Mutating a nanobody against leucine-rich repeat-containing protein 40

The target is leucine-rich repeat-containing protein 40 from Rhabditida: MSTGVLPFVKGIDFSYNDFSGDRFPVEVEQMTQMTWLKLNHACLERVPDELSRLTNLEHLQMTCNTLSSVHGELSDLPRLRSVIVRHNQIKTSGIPTDIFRMKDLTIIDFSHNTLREVPPNLEYAKCAIVLNLSHNNIENIPNAVFSNLIDLLYLDLSNNKLEMLPPQIRRLTTLQVLRLSNNPLHHFQLKQLPSMKALRVLHMRNTSRTLENIPPTLDDLDNLQDVDFSHNNLPEVPDCLYKLKKLRKLDISHNQVFYLTSYFRCSC

The starting nanobody, numbered sequentially like the target, is: QVQLVESGGGLVQAGGSLRLSCAASGSIAGKLIMGWYRQAPGKQRELVAAIFGDGSITYADSVKGRFTLSRDNAKNTVYLQMNSLKPEDTAVYYCNVLSDWAYWGQGTQVTVSS

The two are predicted to dock like this:
């Protein structure tokens, strides 16, 4: 039991080593006591097979590699709480169907990859609190994906190719931070957002906002504190924002705003 | 690596108070999300209270006005002061700290008798 390689080591940082050409140390498969592993900037072309033996692993980072898939190997890690695979070449098809069924998976970061859609099996990630899918090529979100993410507090879909969001986003009633910046969201009318009463941060930089596609009911989001509508060519601050009593930070930069209105300019 | 040690749970009569503590082995200053969750038998886990990196705090509607979340960065500890406890507050309470990694405590039982 304790006679393996480095038998008392609970975690290893292997970052900035060269494991190209399947040079990953086979002896790692003996280190079943490990709870965390970092393989950042490690020249990985695929997930090492040896990781399948690390059944106590809770935290795995494999950022800045050339992975096209995490298929198969991550499904054998039943205790994972965080999966961080930023800056790879992962496609949606390279994500195994059962990875999101891990009951303790809390942090999911697939940012800076080549996803073209949100994985549909993400609907099973019921314990997720942080979901970062920014900086991909996502064009599509399957309708059911947001239905069961009842713990989600942080969602980053920024820097994708989204033209609209599914109406089921309104089910994210616990969500505190929504980052949608740098998407061509010209078909998204924001009608679903007022039901998301927990929102504190709404970032929609460069998202084709107009006065017509920002509904007056956005003022129902009583908890908004940080709003970014920069880079939208807005001619004025939308009227609904003046009613947000908790608003502390507003970025309206790179618009066509020339004045602020007061309550004396009521259009009743 | 951050380890979380929870304490302060136990049995209390309705109307009583408990203070839960979550001591971290490393710095908790500036973490993305820190908070408390609870899960009663046969029920879904729910957020109780959380403090975000910007210092803002949120509470579940069911505990608002009765529970107070605070932190002591010098002691690397997050506290949940629980007042006016009700039988429906009975659950296992879990501390978490979210940063690059997700750290969860093992849970502490709170039982509120009627």
């Amino acid at each position: 039991m304790s006679t393996g390689v480095l038998p008392f080591v609970k975690g290893i940082d292997f970052s900035y080593n060269d494991f190209s050409g399947d040079r990953f140390p086979v002896e790692v498969e003996q280190m079943t006591q490990m709870t965390w592993l970092k393989l950042n900037h490690a020249c990985l072309e695929r997930v090492p097979d040896e990781l399948s033996r690390l059944t106590n692993l809770e935290h795995l980072q494999m950022t800045c590699n050339t992975l096209s898939s995490v298929h198969g190997e991550l499904s054998d890690l039943p205790r994972l709480r965080s999966v961080i695979v930023r800056h790879n070449q992962i496609k949606t098809s390279g994500i195994p169907t059962d990875i999101f069924r891990m009951k303790d998976l809390t942090i999911i970061d697939f940012s800076h990859n080549t996803l073209r859609e949100v994985p549909p099996n993400l609907e099973y990630a019921k314990c997720a609190i942080v979901l970062n899918l920014s900086h991909n090529n996502i064009e599509n979100i399957p309708n059911a994906v947001f239905s069961n993410l009842i713990d989600l507090l942080y969602l980053d879909l920024s820097n994708n190719k989204l033209e609209m969001l599914p109406p089921q986003i309104r089910r994210l009633t616990t969500l505190q931070v929504l980052r949608l910046s740098n998407n061509p969201l010209h078909h998204f009318q924001l009608k679903q957002l007022p039901s998301m009463k927990a929102l504190r941060v709404l970032h929609m930089r460069n998202t084709s906002r107009t006065l017509e596609n920002i509904p007056p009911t956005l003022d129902d989001l009583d908890n908004l504190q940080d709003v970014d509508f920069s880079h939208n060519n807005l001619p004025e601050v939308p009227d609904c924002l003046y009613k947000l009593k908790k608003l502390r930070k507003l970025d309206i930069s790179h618009n066509q705003v020339f004045y602020l209105t007061s309550y004396f300019r009521c259009s009743c | 690596q951050v380890q979380l040690v929870e304490s302060g749970g136990g049995l209390v009569q309705a109307g009583g108070s408990l203070r839960l503590s979550c001591a971290a082995s490393g710095s908790i200053a500036g973490k993305l999300i820190m908070g408390w969750y609870r899960q009663a038998p046969g029920k879904q886990r729910e957020l109780v209270a959380a403090i975000f990196g910007d210092g803002s705090i949120t509470y579940a509607d069911s505990v608002k006005g009765r529970f107070t979340l605070s932190r002591d960065n010098a002691k690397n500890t997050v506290y949940l002061q629980m007042n006016s406890l009700k039988p429906e507050d009975t659950a296992v309470y879990y501390c978490n700290v979210l940063s690059d990694w997700a750290y969860w405590g093992q849970g502490t039982q709170v039982t509120v008798s009627s």

All structures here are computer models, and all binding outcomes are predictions drawn from them, not measurements.

What happens with tryptophan in place of the binder's Leu98, a CDR3 residue resting against the target's Thr106, Ile107 and Ile129?

Result: The mutant scores far below the starting design, the incumbent, and finds no reliable pose. The double ring is probably too bulky for this largely hydrophobic patch.

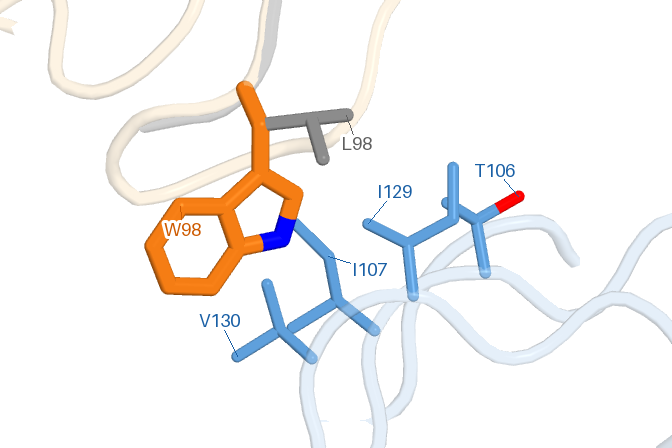
Tryptophan in place of Leu98, overlaid on the earlier pose near Thr106, Ile107 and Ile129, with the old side chain gray, the new orange and target residues blue. Only one of the repeated predictions is pictured each time, with dashes for its possible hydrogen bonds; the text goes by what most predictions agree on, which may be fewer bonds.

What about asparagine in place of Leu98, plus proline in place of CDR1's Leu32, which grazes the target's Val130?

Result: It comes out behind in the prediction, its placement uncertain. A polar amide may suit the isoleucines poorly, or proline may distort CDR1.

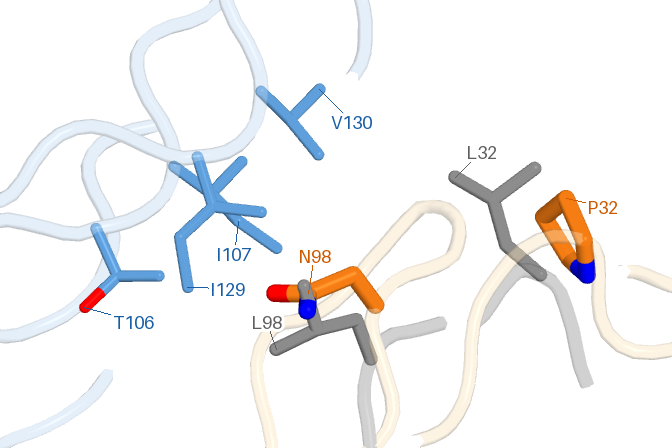
Asparagine at 98 and proline at 32, near the target's Thr106, Ile107, Ile129 and Val130.

CDR1's Ile33 touches the target's Leu153, and CDR3's Trp101 lies against its Trp36, Lys38, His59 and Gln61. How do valine in place of Ile33 and serine in place of Trp101 fare?

Result: This is a much poorer predicted binder, with no dependable pose. Both side chains shrink, and either could cost packing.

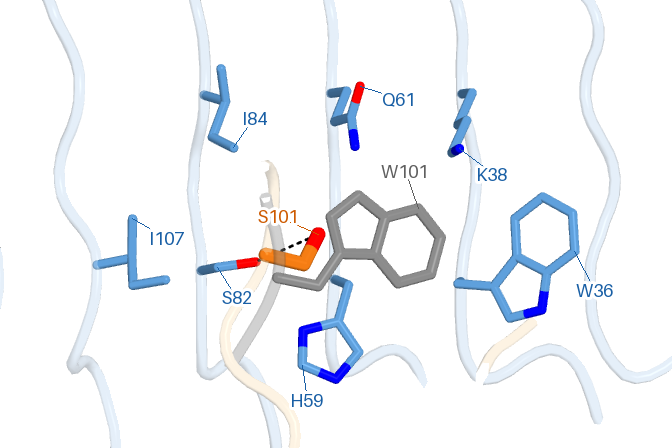
Serine at 101, near the target's Trp36, Lys38, His59 and Gln61.

The binder's Ser99 and Asp100 brush the target's Ile107, and Asp100 also skims Gln61 and Ile84. What follows from threonine in place of Leu98, asparagine in place of Ser99 and alanine in place of Asp100?

Result: The mutant scores below the incumbent and cannot be placed with confidence. Lost hydrophobic surface at 98 or lost charge at 100 may contribute.

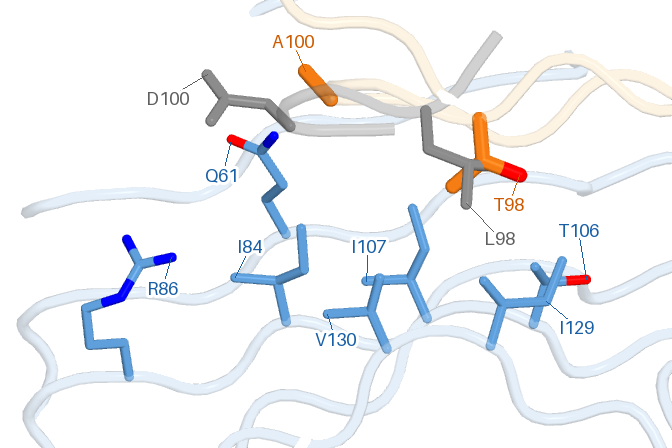
Threonine at 98 and alanine at 100, near the target's Gln61, Ile84, Ile107 and Ile129.

CDR2's Phe52 leans on the target's Gln176 and Arg200. What of tyrosine in place of Phe52, with methionine in place of Leu98?

Result: A much weaker binder is expected, and no clear pose emerges. Both mutations are conservative, and the contacts cannot say which hurts.

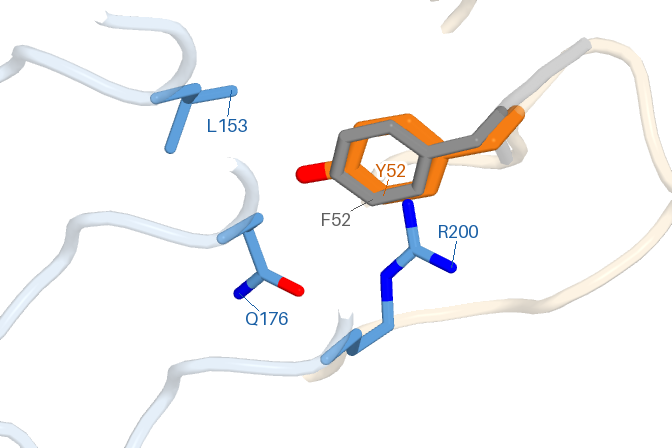
Tyrosine at 52, overlaid on the earlier pose near the target's Leu153, Gln176 and Arg200.

CDR2's Ser56 hydrogen-bonds to the target's Arg200, while the binder's Asp100 makes only glancing contacts. How do glycine in place of Ser56 and glutamate in place of Asp100 compare?

Result: The mutant comes out ahead in the prediction and becomes the incumbent. Gly56 loses the hydrogen bond, but Glu100 forms a salt bridge with the target's Lys38. Glutamate's longer reach plausibly helps, though neither mutation is tested alone.

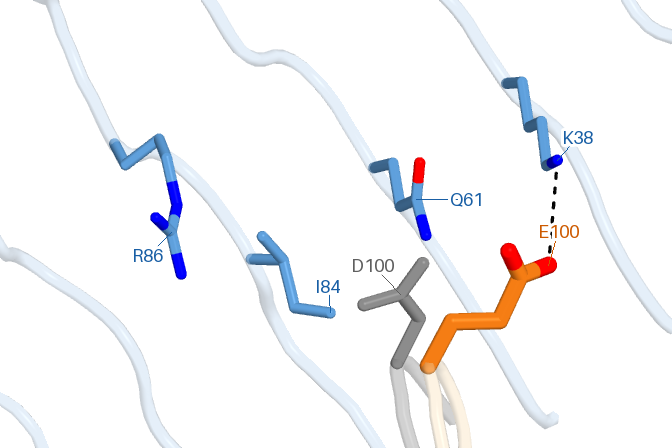
Glutamate at 100, near the target's Lys38, Gln61, Ile84 and Arg86.

The binder's Gly56 now grazes the target's Arg200, its Asn96 in CDR3 grazes Ile129, and its Trp101 contacts Lys38, His59 and Gln61. What about arginine in place of Gly56, glutamate in place of Asn96 and proline in place of Trp101?

Result: It scores far below the incumbent, without a settled pose. Arg56 may repel the target's Arg200, and proline may bend CDR3.

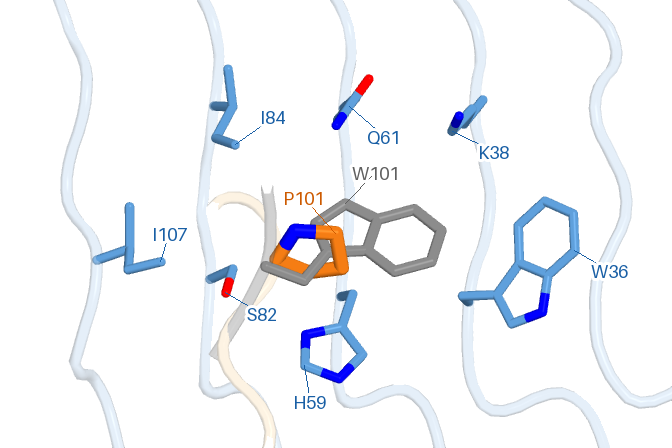
Proline at 101, overlaid on the earlier pose near the target's Lys38, His59 and Gln61.

CDR2's Asp54 forms a salt bridge with the target's Arg200, while in CDR3 Leu98 touches Thr106 and Ile129, and Tyr103 skims His59. How do asparagine in place of Asp54, alanine in place of Leu98 and histidine in place of Tyr103 fare?

Result: The mutant falls far behind in the prediction, its docking unresolved. Removing both a charge pair and hydrophobic bulk is a likely explanation.

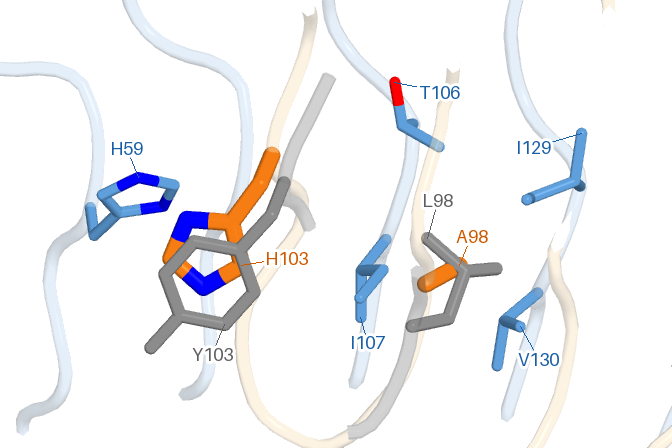
Alanine at 98 and histidine at 103, near the target's His59, Thr106 and Ile129.

What does arginine in place of Leu98 do alone, against the target's Thr106 and Ile129?

Result: It is expected to be a far weaker binder and has no trustworthy pose. A long, charged side chain probably fits badly on this patch.

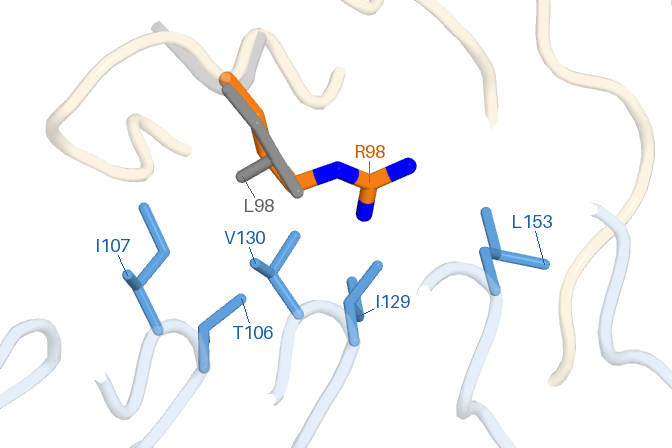
Arginine at 98, overlaid on the earlier pose near the target's Thr106, Ile107 and Ile129.

And isoleucine in place of Leu98, against those same residues?

Result: This is a better predicted binder and the new incumbent. Ile98 touches the target's Thr106, Ile107, Ile129 and Val130. Elsewhere, the binder's Leu47 meets Thr174, while its Ala102 loses a backbone hydrogen bond to His59. Isoleucine has leucine's size and hydrophobicity, so its earlier branch point probably improves the fit.

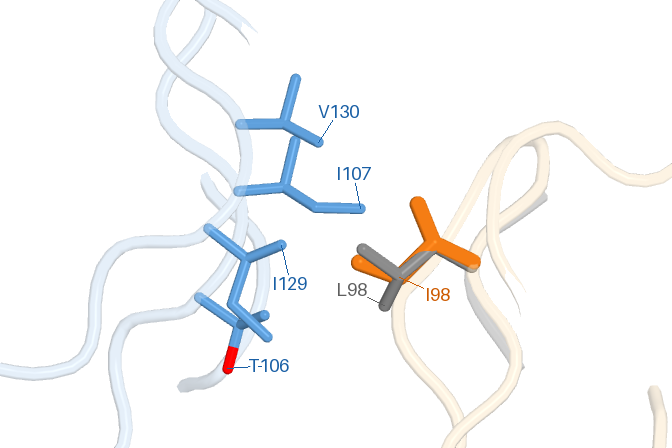
Isoleucine at 98, near the target's Thr106, Ile107, Ile129 and Val130.

CDR1's Lys31 makes no lasting contact. The binder's Phe52 now touches the target's Leu153, Gln176 and Val177, and its Trp101 spans Trp36, Lys38, His59, Gln61, Ser82 and Ile84. What comes of serine in place of Lys31, tryptophan in place of Phe52 and glutamine in place of Trp101?

Result: The mutant scores above the incumbent and replaces it. Ser31 stays clear of the target, and Gln101 keeps only His59. Trp52 adds the target's Tyr154 and Arg200 and hydrogen-bonds to Gln176. Its broader ring may offset the packing lost at 101, though the credit cannot be divided.

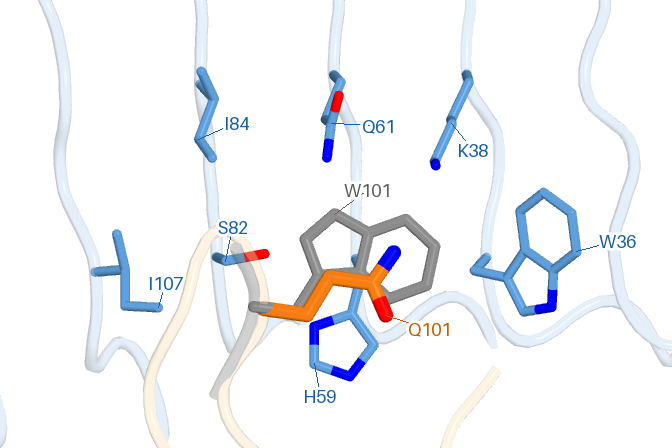
Glutamine at 101, near the target's Trp36, Lys38, His59 and Gln61.

Trp52 thus touches five target residues. CDR3's Ala102 sits against the target's Thr106 and Ile107, and Tyr103 brushes His59. What about leucine in place of Trp52, serine in place of Ala102 and threonine in place of Tyr103?

Result: It is a far poorer predicted binder. Leu52 retains only Gln176, Ser102 hydrogen-bonds to Thr106, and Thr103 just reaches the target's Arg81. Losing the broad aromatic surface at 52 probably costs most.

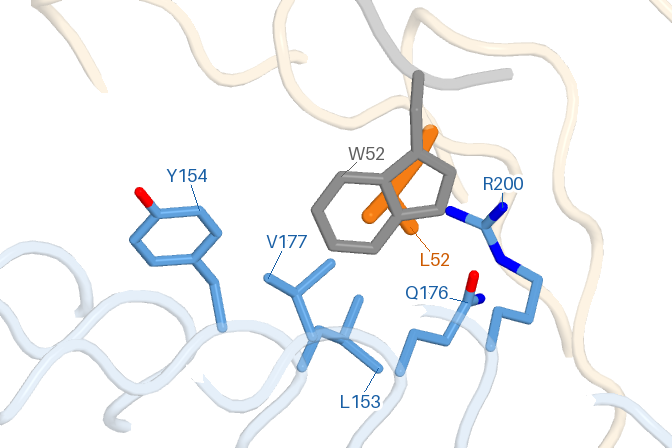
Leucine at 52, near the target's Leu153, Tyr154, Gln176, Val177 and Arg200.

CDR1's Gly30 and Met34 have no stable contacts, and the binder's Asn96 grazes the target's Ile129. How do serine in place of Gly30, alanine in place of Met34 and aspartate in place of Asn96 fare?

Result: The mutant comes out behind in the prediction. None of the new residues holds a contact. The binder's Ala102 gains a backbone hydrogen bond to the target's Arg81, and its framework Trp104 meets Arg81 and Asp104, so the contacts leave the drop unexplained.

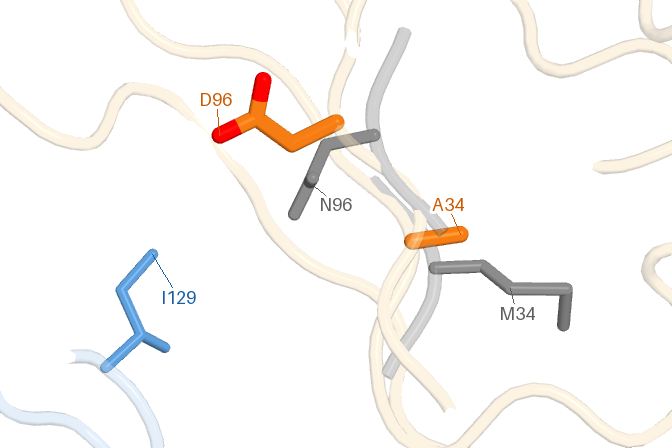
Aspartate at 96 and alanine at 34, with the target's Ile129.

What if alanine in place of Met34 and aspartate in place of Asn96 come instead with asparagine in place of Gly53, a CDR2 residue without steady contacts?

Result: This mutant is expected to be a stronger binder than the incumbent and takes over. The same Ala102 and Trp104 contacts appear, and again no mutated residue stays on the target. The difference from the previous mutant lies at 30 and 53, perhaps through loop shape.

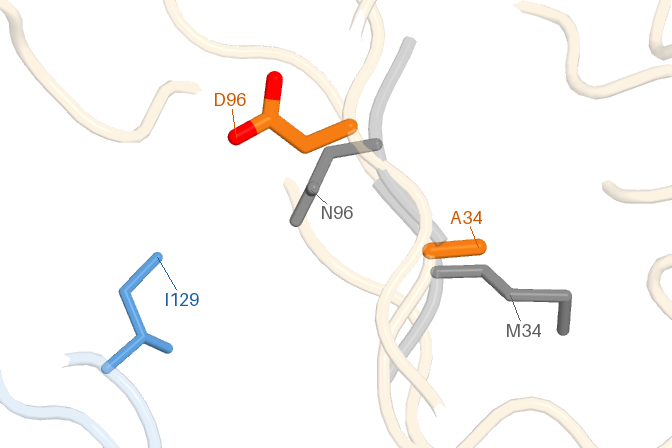
Aspartate at 96 and alanine at 34, beside the target's Ile129.

That mutant is the best overall, scoring far above the start with a confidently modelled interface: QVQLVESGGGLVQAGGSLRLSCAASGSIAGSLIAGWYRQAPGKQRELVAAIWNDGGITYADSVKGRFTLSRDNAKNTVYLQMNSLKPEDTAVYYCDVISEQAYWGQGTQVTVSS

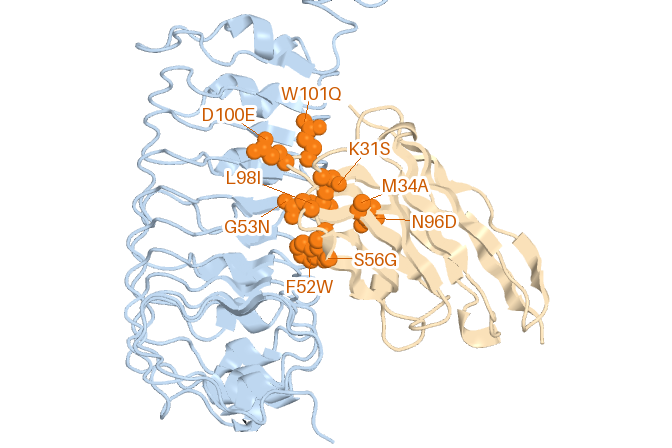
The final complex, target pale blue and binder pale orange, with side chains that differ from the start as orange spheres.

The predictions favor a medium-sized, branched hydrophobic residue at binder position 98, preferably isoleucine, against the target's Ile107 and Ile129. At 52 they favor a broad aromatic, with tryptophan covering the target's Leu153, Tyr154, Gln176, Val177 and Arg200. Acidic side chains suit the target's basic residues: Asp54 pairs with Arg200, and Glu100 finally pairs with Arg86. The binder's Ile33 and Leu47 add packing on Leu153, and its Ala102 backbone bonds to His59 and Arg81. Position 101 can do without tryptophan, at least with glutamine there and Trp52 present.

The predictions argue against very bulky or positively charged residues at 98. Less certainly, since these mutations come in combinations, they disfavor small or polar residues or methionine there, leucine at 52, losing the charge at 54, arginine at 56, and serine or proline at 101.